Changing a minibinder against a bacterial putative quinol monooxygenase

Target sequence: MQEVFIVGEMQCAPDKIAEVETILTRLRAATRAEKGCIFYQFFEAENRPGVFATIEHWQNAEAEAAHWGTEHLREATSRLGPLLIGDMRLSRYNRTGGETGCI

Starting binder sequence: NKLTDEDGEKIVEKLKKILKSKDKKEARKTFKIAKRIRKRGGKFNFYEKERLDAIFRAVDDFLSKN

Folding the sequences together gives this model.
């Protein structure tokens, strides 16, 4: 089954950073316990206060789909919505190179 | 004829049943219908859109294995 890699970006106003970080910390902990979650982390942009990235690695599409059905993601997304400037942007990627597709 | 949040949940439930189905021919028919409904759909919020995208991808992968 093909692994799934996701890169995302979100932005909040600088005065919302602490609240966003609190939500992301709880989301990260719960998500890492999910079956098929290989890697899940949030990052702050170096010189753009309030800009965050996510990098995710899922065993397969079913694991990623199950993630979207969890209560912890629904709650986090609901709480983040009013704090973010616009929507979160998510992009899905495949591993490159001449190696076998599945790792 | 915009789709509502309730219509999105109905699509999700149909797709979840496909993942458990032993009848791949019937599952492919259901998936085709779900794709058509989604294509005609109205506005989904960010969460619903991403959830639908993810489950559609999972079903597509599931059906292509047979």
């Amino acid at each position: 089954m093909q692994e799934v890699f996701i890169v995302g970006e979100m932005q909040c106003a600088p005065d919302k950073i602490a609240e966003v970080e609190t939500i992301l910390t709880r989301l990260r902990a719960a998500t890492r316990a999910e079956k098929g979650c290989i890697f899940y982390q949030f990052f702050e942009a170096e010189n753009r206060p309030g800009v965050f990235a996510t990098i995710e690695h899922w065993q397969n599409a079913e694991a990623e789909a199950a993630h979207w059905g969890t209560e912890h993601l629904r709650e986090a997304t609901s709480r983040l919505g009013p704090l973010l400037i616009g929507d979160m942007r998510l992009s899905r990627y495949n591993r490159t190179g001449g190696e076998t597709g599945c790792i | 004829n915009k789709l509502t949040d309730e219509d999105g949940e109905k699509i999700v439930e149909k797709l979840k049943k496909i993942l458990k189905s032993k009848d791949k021919k019937e599952a492919r028919k259901t998936f085709k219908i779900a794709k058509r409904i989604r294509k005609r759909g109205g506005k989904f919020n960010f969460y619903e859109k991403e959830r639908l995208d993810a489950i559609f991808r999972a079903v597509d992968d599931f059906l292509s294995k047979n």

All structures and outcomes here are a computer model's predictions, not laboratory measurements.

1. Problem: L19, in the binder's first helix, rests against the target's E62. What does L19F do? Solution: It is predicted to diminish binding relative to the starting design. The model cannot place the mutant with confidence, so its contacts offer no explanation.

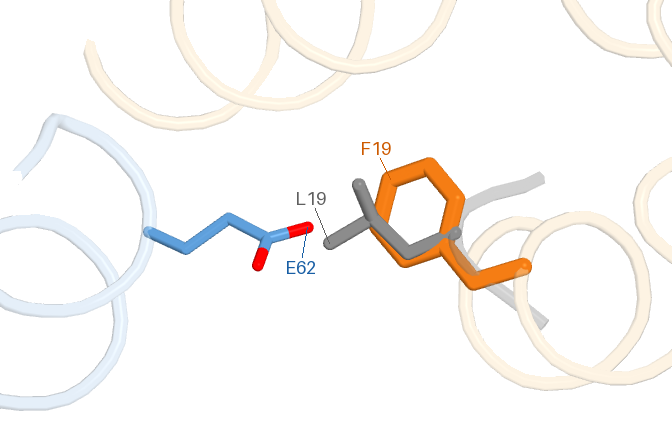
L19F near target E62, overlaid on the earlier design's pose, with the old side chain gray, the new one orange and target residues blue. Here and below, any dashes link polar atoms that lie close in one sampled model; only those that persist from model to model count as bonds in the text.

2. Problem: D53, in the binder's third helix, has no stable contact with the target. How does D53T fare? Solution: It comes out behind in the prediction. Threonine only grazes target R92, and binder A58 loses touch with target E62. The aspartate's negative charge may have helped near that arginine.

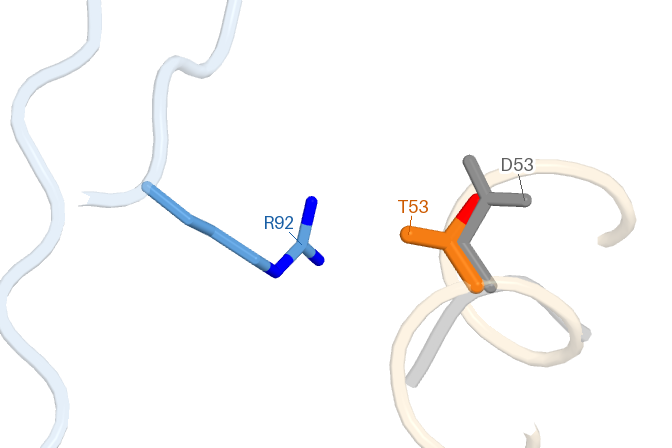
D53T with target R92.

3. Problem: Binder R51, also in the third helix, lies against target W68, close to the like charge of target R74. What follows from R51L? Solution: Predicted affinity decreases sharply, and no reliable pose emerges. Whatever arginine contributes seems to outweigh any repulsion from R74.

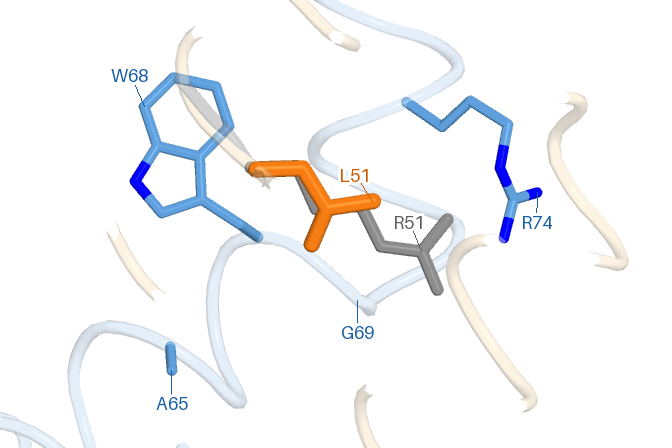
R51L with target A65, W68, G69 and R74.

4. Problem: Binder E50 leans on target W68 and L90. What is the effect of E50S? Solution: It is predicted to be neutral and is not adopted. Serine keeps W68 but no longer reaches L90, suggesting that this contact is dispensable here.

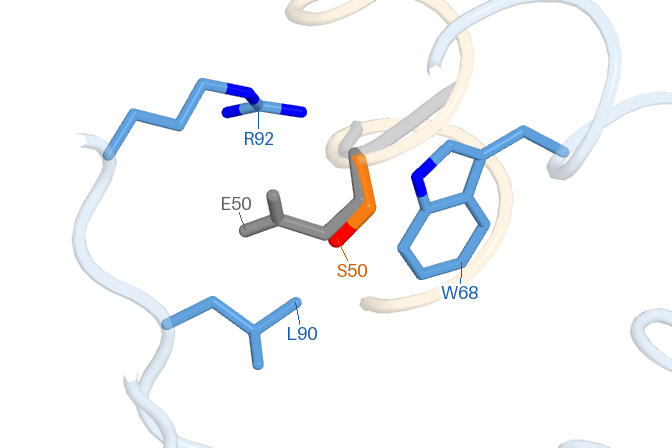
E50S with target W68, L90 and R92.

5. Problem: I55, in the binder's third helix, just brushes target A65. How does I55L compare? Solution: It is predicted to boost binding and becomes the best design so far. Leucine settles against A65, though the gain could also come from shedding isoleucine's beta branch, which suits helices less well.

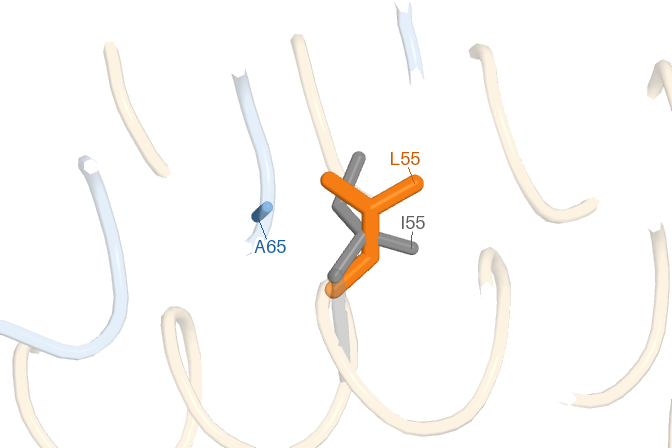
I55L with target A65.

6. Problem: Binder L55 now sits against target A65, while binder D61 makes no consistent target contact. What does L55N + D61S do? Solution: The pair is computed to be favorable, and both changes are carried forward. Asparagine only skims A65, and serine makes no lasting contact. The contacts do not explain the gain, and neither change can be credited alone, but close packing at position 55 appears optional.

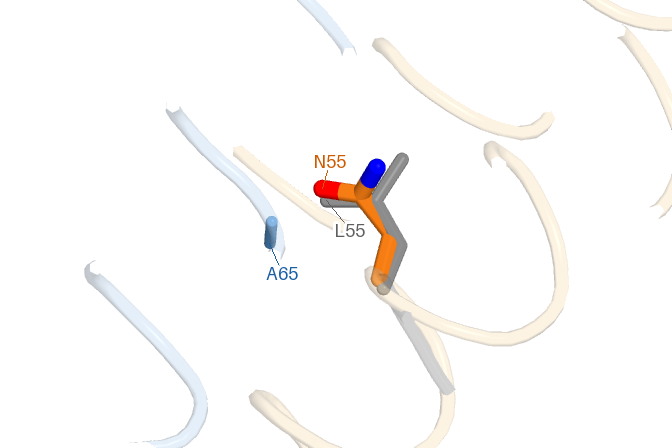
L55N with target A65.

7. Problem: Binder L19 touches target E62, and binder R51 touches target W68. How does L19K + R51F fare? Solution: It comes out behind the best design so far in the prediction. Lysine forms no stable contact, despite a charge complementary to E62, while phenylalanine meets target W68 and G69. Either change could be responsible.

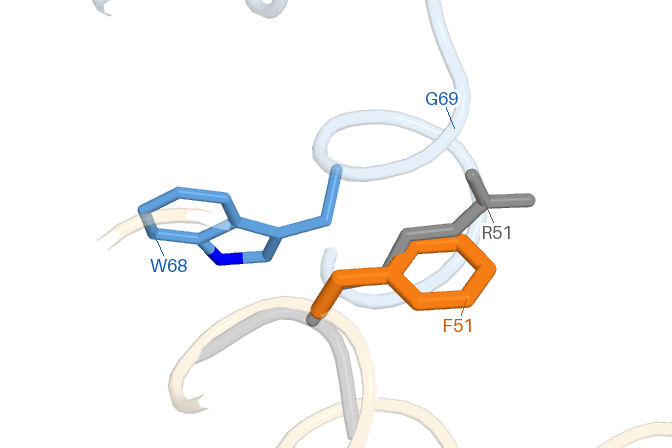
R51F with target W68 and G69.

8. Problem: Binder R51 lies along target W68. What happens with R51A alone? Solution: The change is predicted to be strongly deleterious. Alanine hardly reaches W68, and a new salt bridge between binder K22 and target E62 does not compensate. Since leucine also fared poorly, hydrophobicity alone seems no substitute for arginine's reach and charged tip.

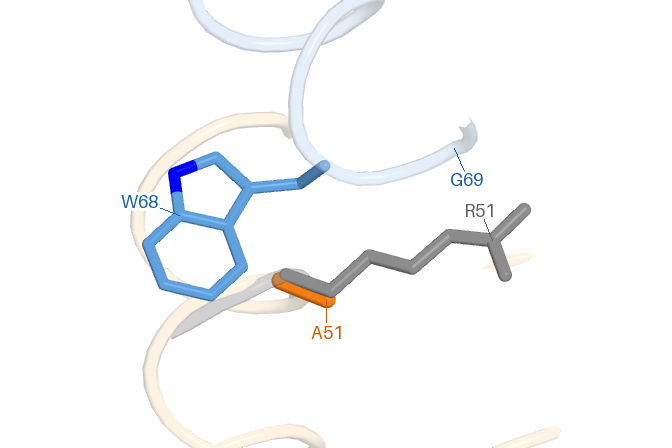
R51A with target W68 and G69.

9. Problem: In the best design so far, binder E50 contacts target W68 and L90 and forms a salt bridge with target R92. Binder F62 grazes target E62. What does E50D + F62Y do? Solution: Predicted affinity decreases greatly. The shorter aspartate retains only W68, and tyrosine has no steady contact. Binder F46 trades target W68 and L90 for T77, and binder L19 leaves target E62. Serine was tolerated at position 50 in an earlier design, so shortening alone may not explain this, and F62Y may contribute.

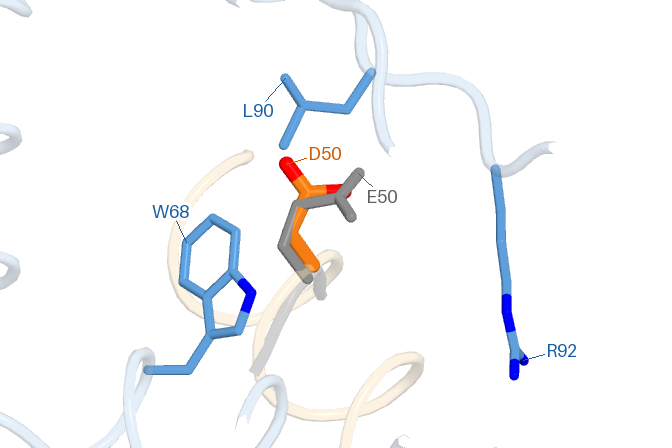
E50D with target W68, L90 and R92.

10. Problem: A58, in the binder's third helix, nestles against target A61 and E62. What is the result of A58I? Solution: It is computed to be unfavorable. Isoleucine keeps both neighbors and adds target A65, but binder L19 loses target E62. The extra bulk may hold the binder away from this target helix.

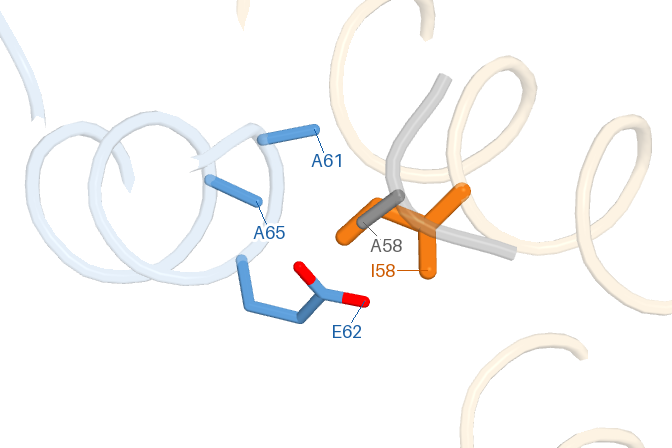
A58I with target A61, E62 and A65.

11. Problem: D5, early in the binder's first helix, has no stable target contact. How does D5N compare? Solution: Predicted affinity increases, and this mutant becomes the best design so far. Asparagine makes no stable contact either, but binder R51 gains a hydrogen bond to the backbone of target W68. The effect is presumably indirect, perhaps through the binder's charge or a small adjustment in its pose.

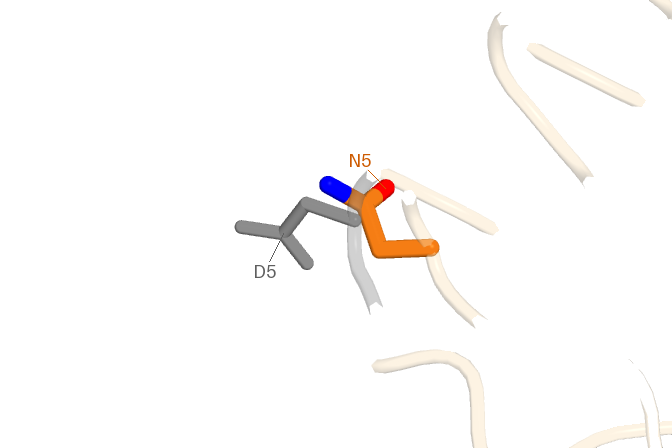
D5N, with no target residue near enough to be drawn.

12. Problem: Binder A58 still sits against target A61 and E62. What does A58Q do? Solution: It is predicted to diminish binding. Like isoleucine, glutamine adds target A65 while binder L19 loses target E62. A polar and a nonpolar replacement give the same pattern, which points to size as the likely difficulty.

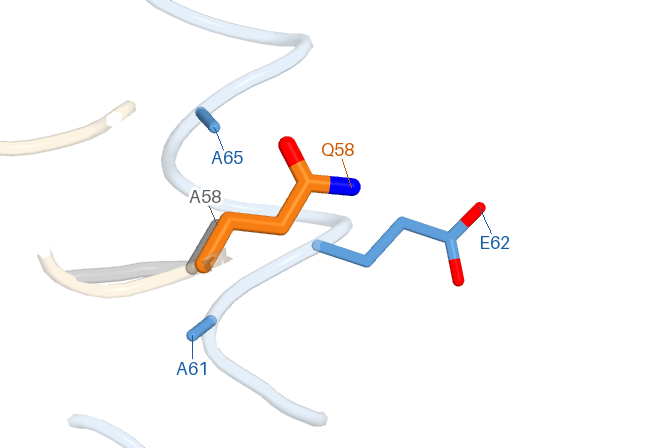
A58Q with target A61, E62 and A65.

13. Problem: F46, in the binder's third helix, lies against target W68, M88 and L90. How does F46W fare? Solution: It comes out behind in the prediction. Tryptophan keeps those partners, adds target T77 and D87, and hydrogen bonds to the M88 backbone. However, binder R51 loses its hydrogen bond to W68, so accommodating the larger ring may disturb the neighboring fit.

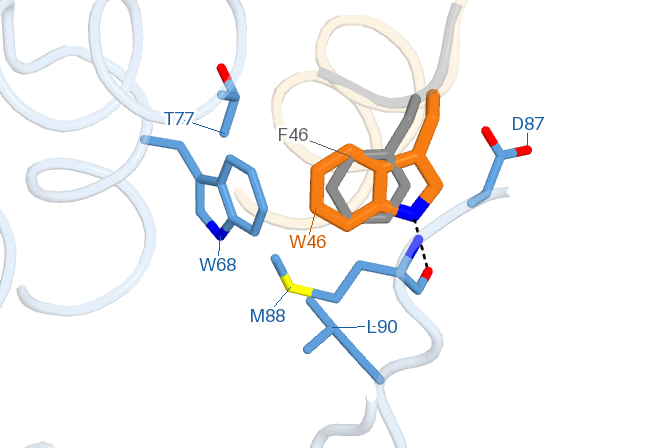
F46W with target W68, T77, D87, M88 and L90.

14. Problem: Starting again from binder F46, with its target partners W68, M88 and L90, what does F46Y do? Solution: It is predicted to be deleterious. Tyrosine keeps W68 and M88 but exchanges L90 for target D87. Both replacements add size and a polar group, and this largely hydrophobic patch seems to prefer the plain ring.

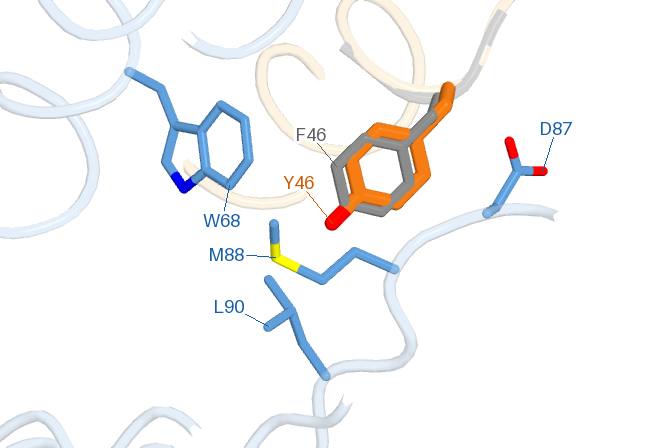
F46Y with target W68, D87, M88 and L90.

15. Problem: Binder R51 now both rests on target W68 and hydrogen bonds to its backbone. What follows from R51N? Solution: It is computed to be highly unfavorable. Asparagine still touches W68, but the hydrogen bond disappears and the binder shifts. Binder E50 loses its salt bridge to target R92, and binder L19 and A58 both leave target E62. A short polar side chain apparently cannot hold the pose as arginine does.

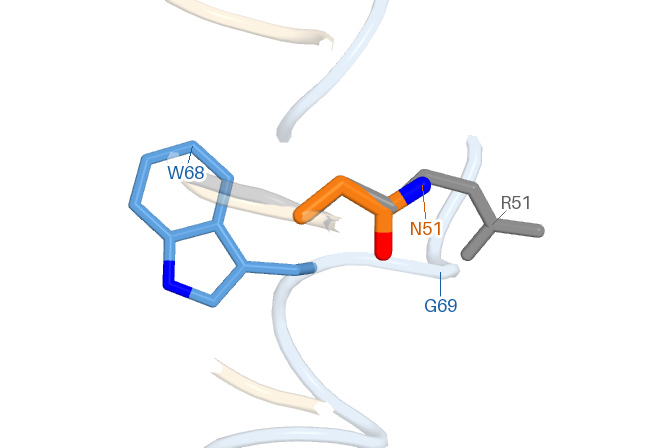
R51N with target W68 and G69.

16. Problem: Y47, in the binder's third helix, contacts target W68, L73, R74 and T77 and hydrogen bonds to the W68 backbone. K65, in a binder loop, touches target M1. How does Y47E + K65R fare? Solution: It comes out far behind in the prediction. Glutamate keeps only W68 and T77, and the hydrogen bonds from binder positions 47 and 51 to W68 both vanish. The new arginine still touches M1. Losing the tyrosine is the likelier cause, although the changes are not tested separately.

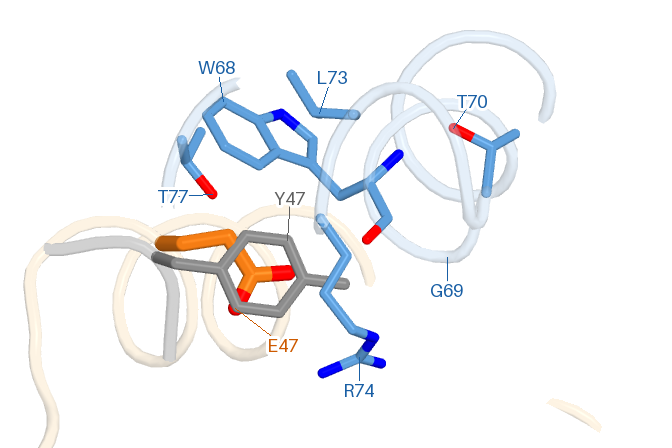
Y47E with target W68, G69, T70, L73, R74 and T77.

The best design overall is the mutant from problem 11, which carries D5N + I55N + D61S relative to the start. It comes out far ahead of the starting design in the prediction, with a confidently modelled interface.

Final binder sequence: NKLTNEDGEKIVEKLKKILKSKDKKEARKTFKIAKRIRKRGGKFNFYEKERLDANFRAVDSFLSKN

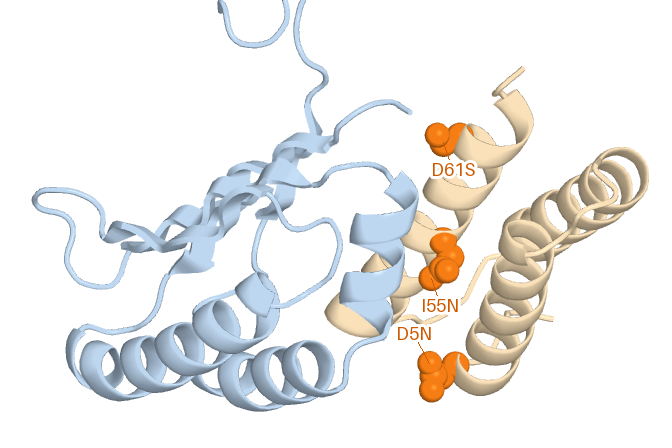
The final complex, with the target pale blue, the binder pale orange and side chains that differ from the start as orange spheres.

The predictions favor a binder whose third helix gathers around target W68. Binder position 46 suits phenylalanine, against target W68, M88 and L90. Tyrosine at 47 spans target L73, R74 and T77, and both it and arginine at 51 hydrogen bond to the W68 backbone. Alanine at 58 fits against target A61 and E62, with leucine at 19 also meeting E62. Binder A54 lies against target A65 and W68, and binder R57 forms a salt bridge with target E64, though neither is varied. Glutamate at 50 pairs with target R92, but serine is tolerated in the starting design.

The predictions discourage replacing binder R51, enlarging F46 or A58, and making L19F or D53T. Extra contacts alone do not ensure better predicted binding, and the changes retained at binder positions 5, 55 and 61 are all uncharged polar residues that touch the target little or not at all.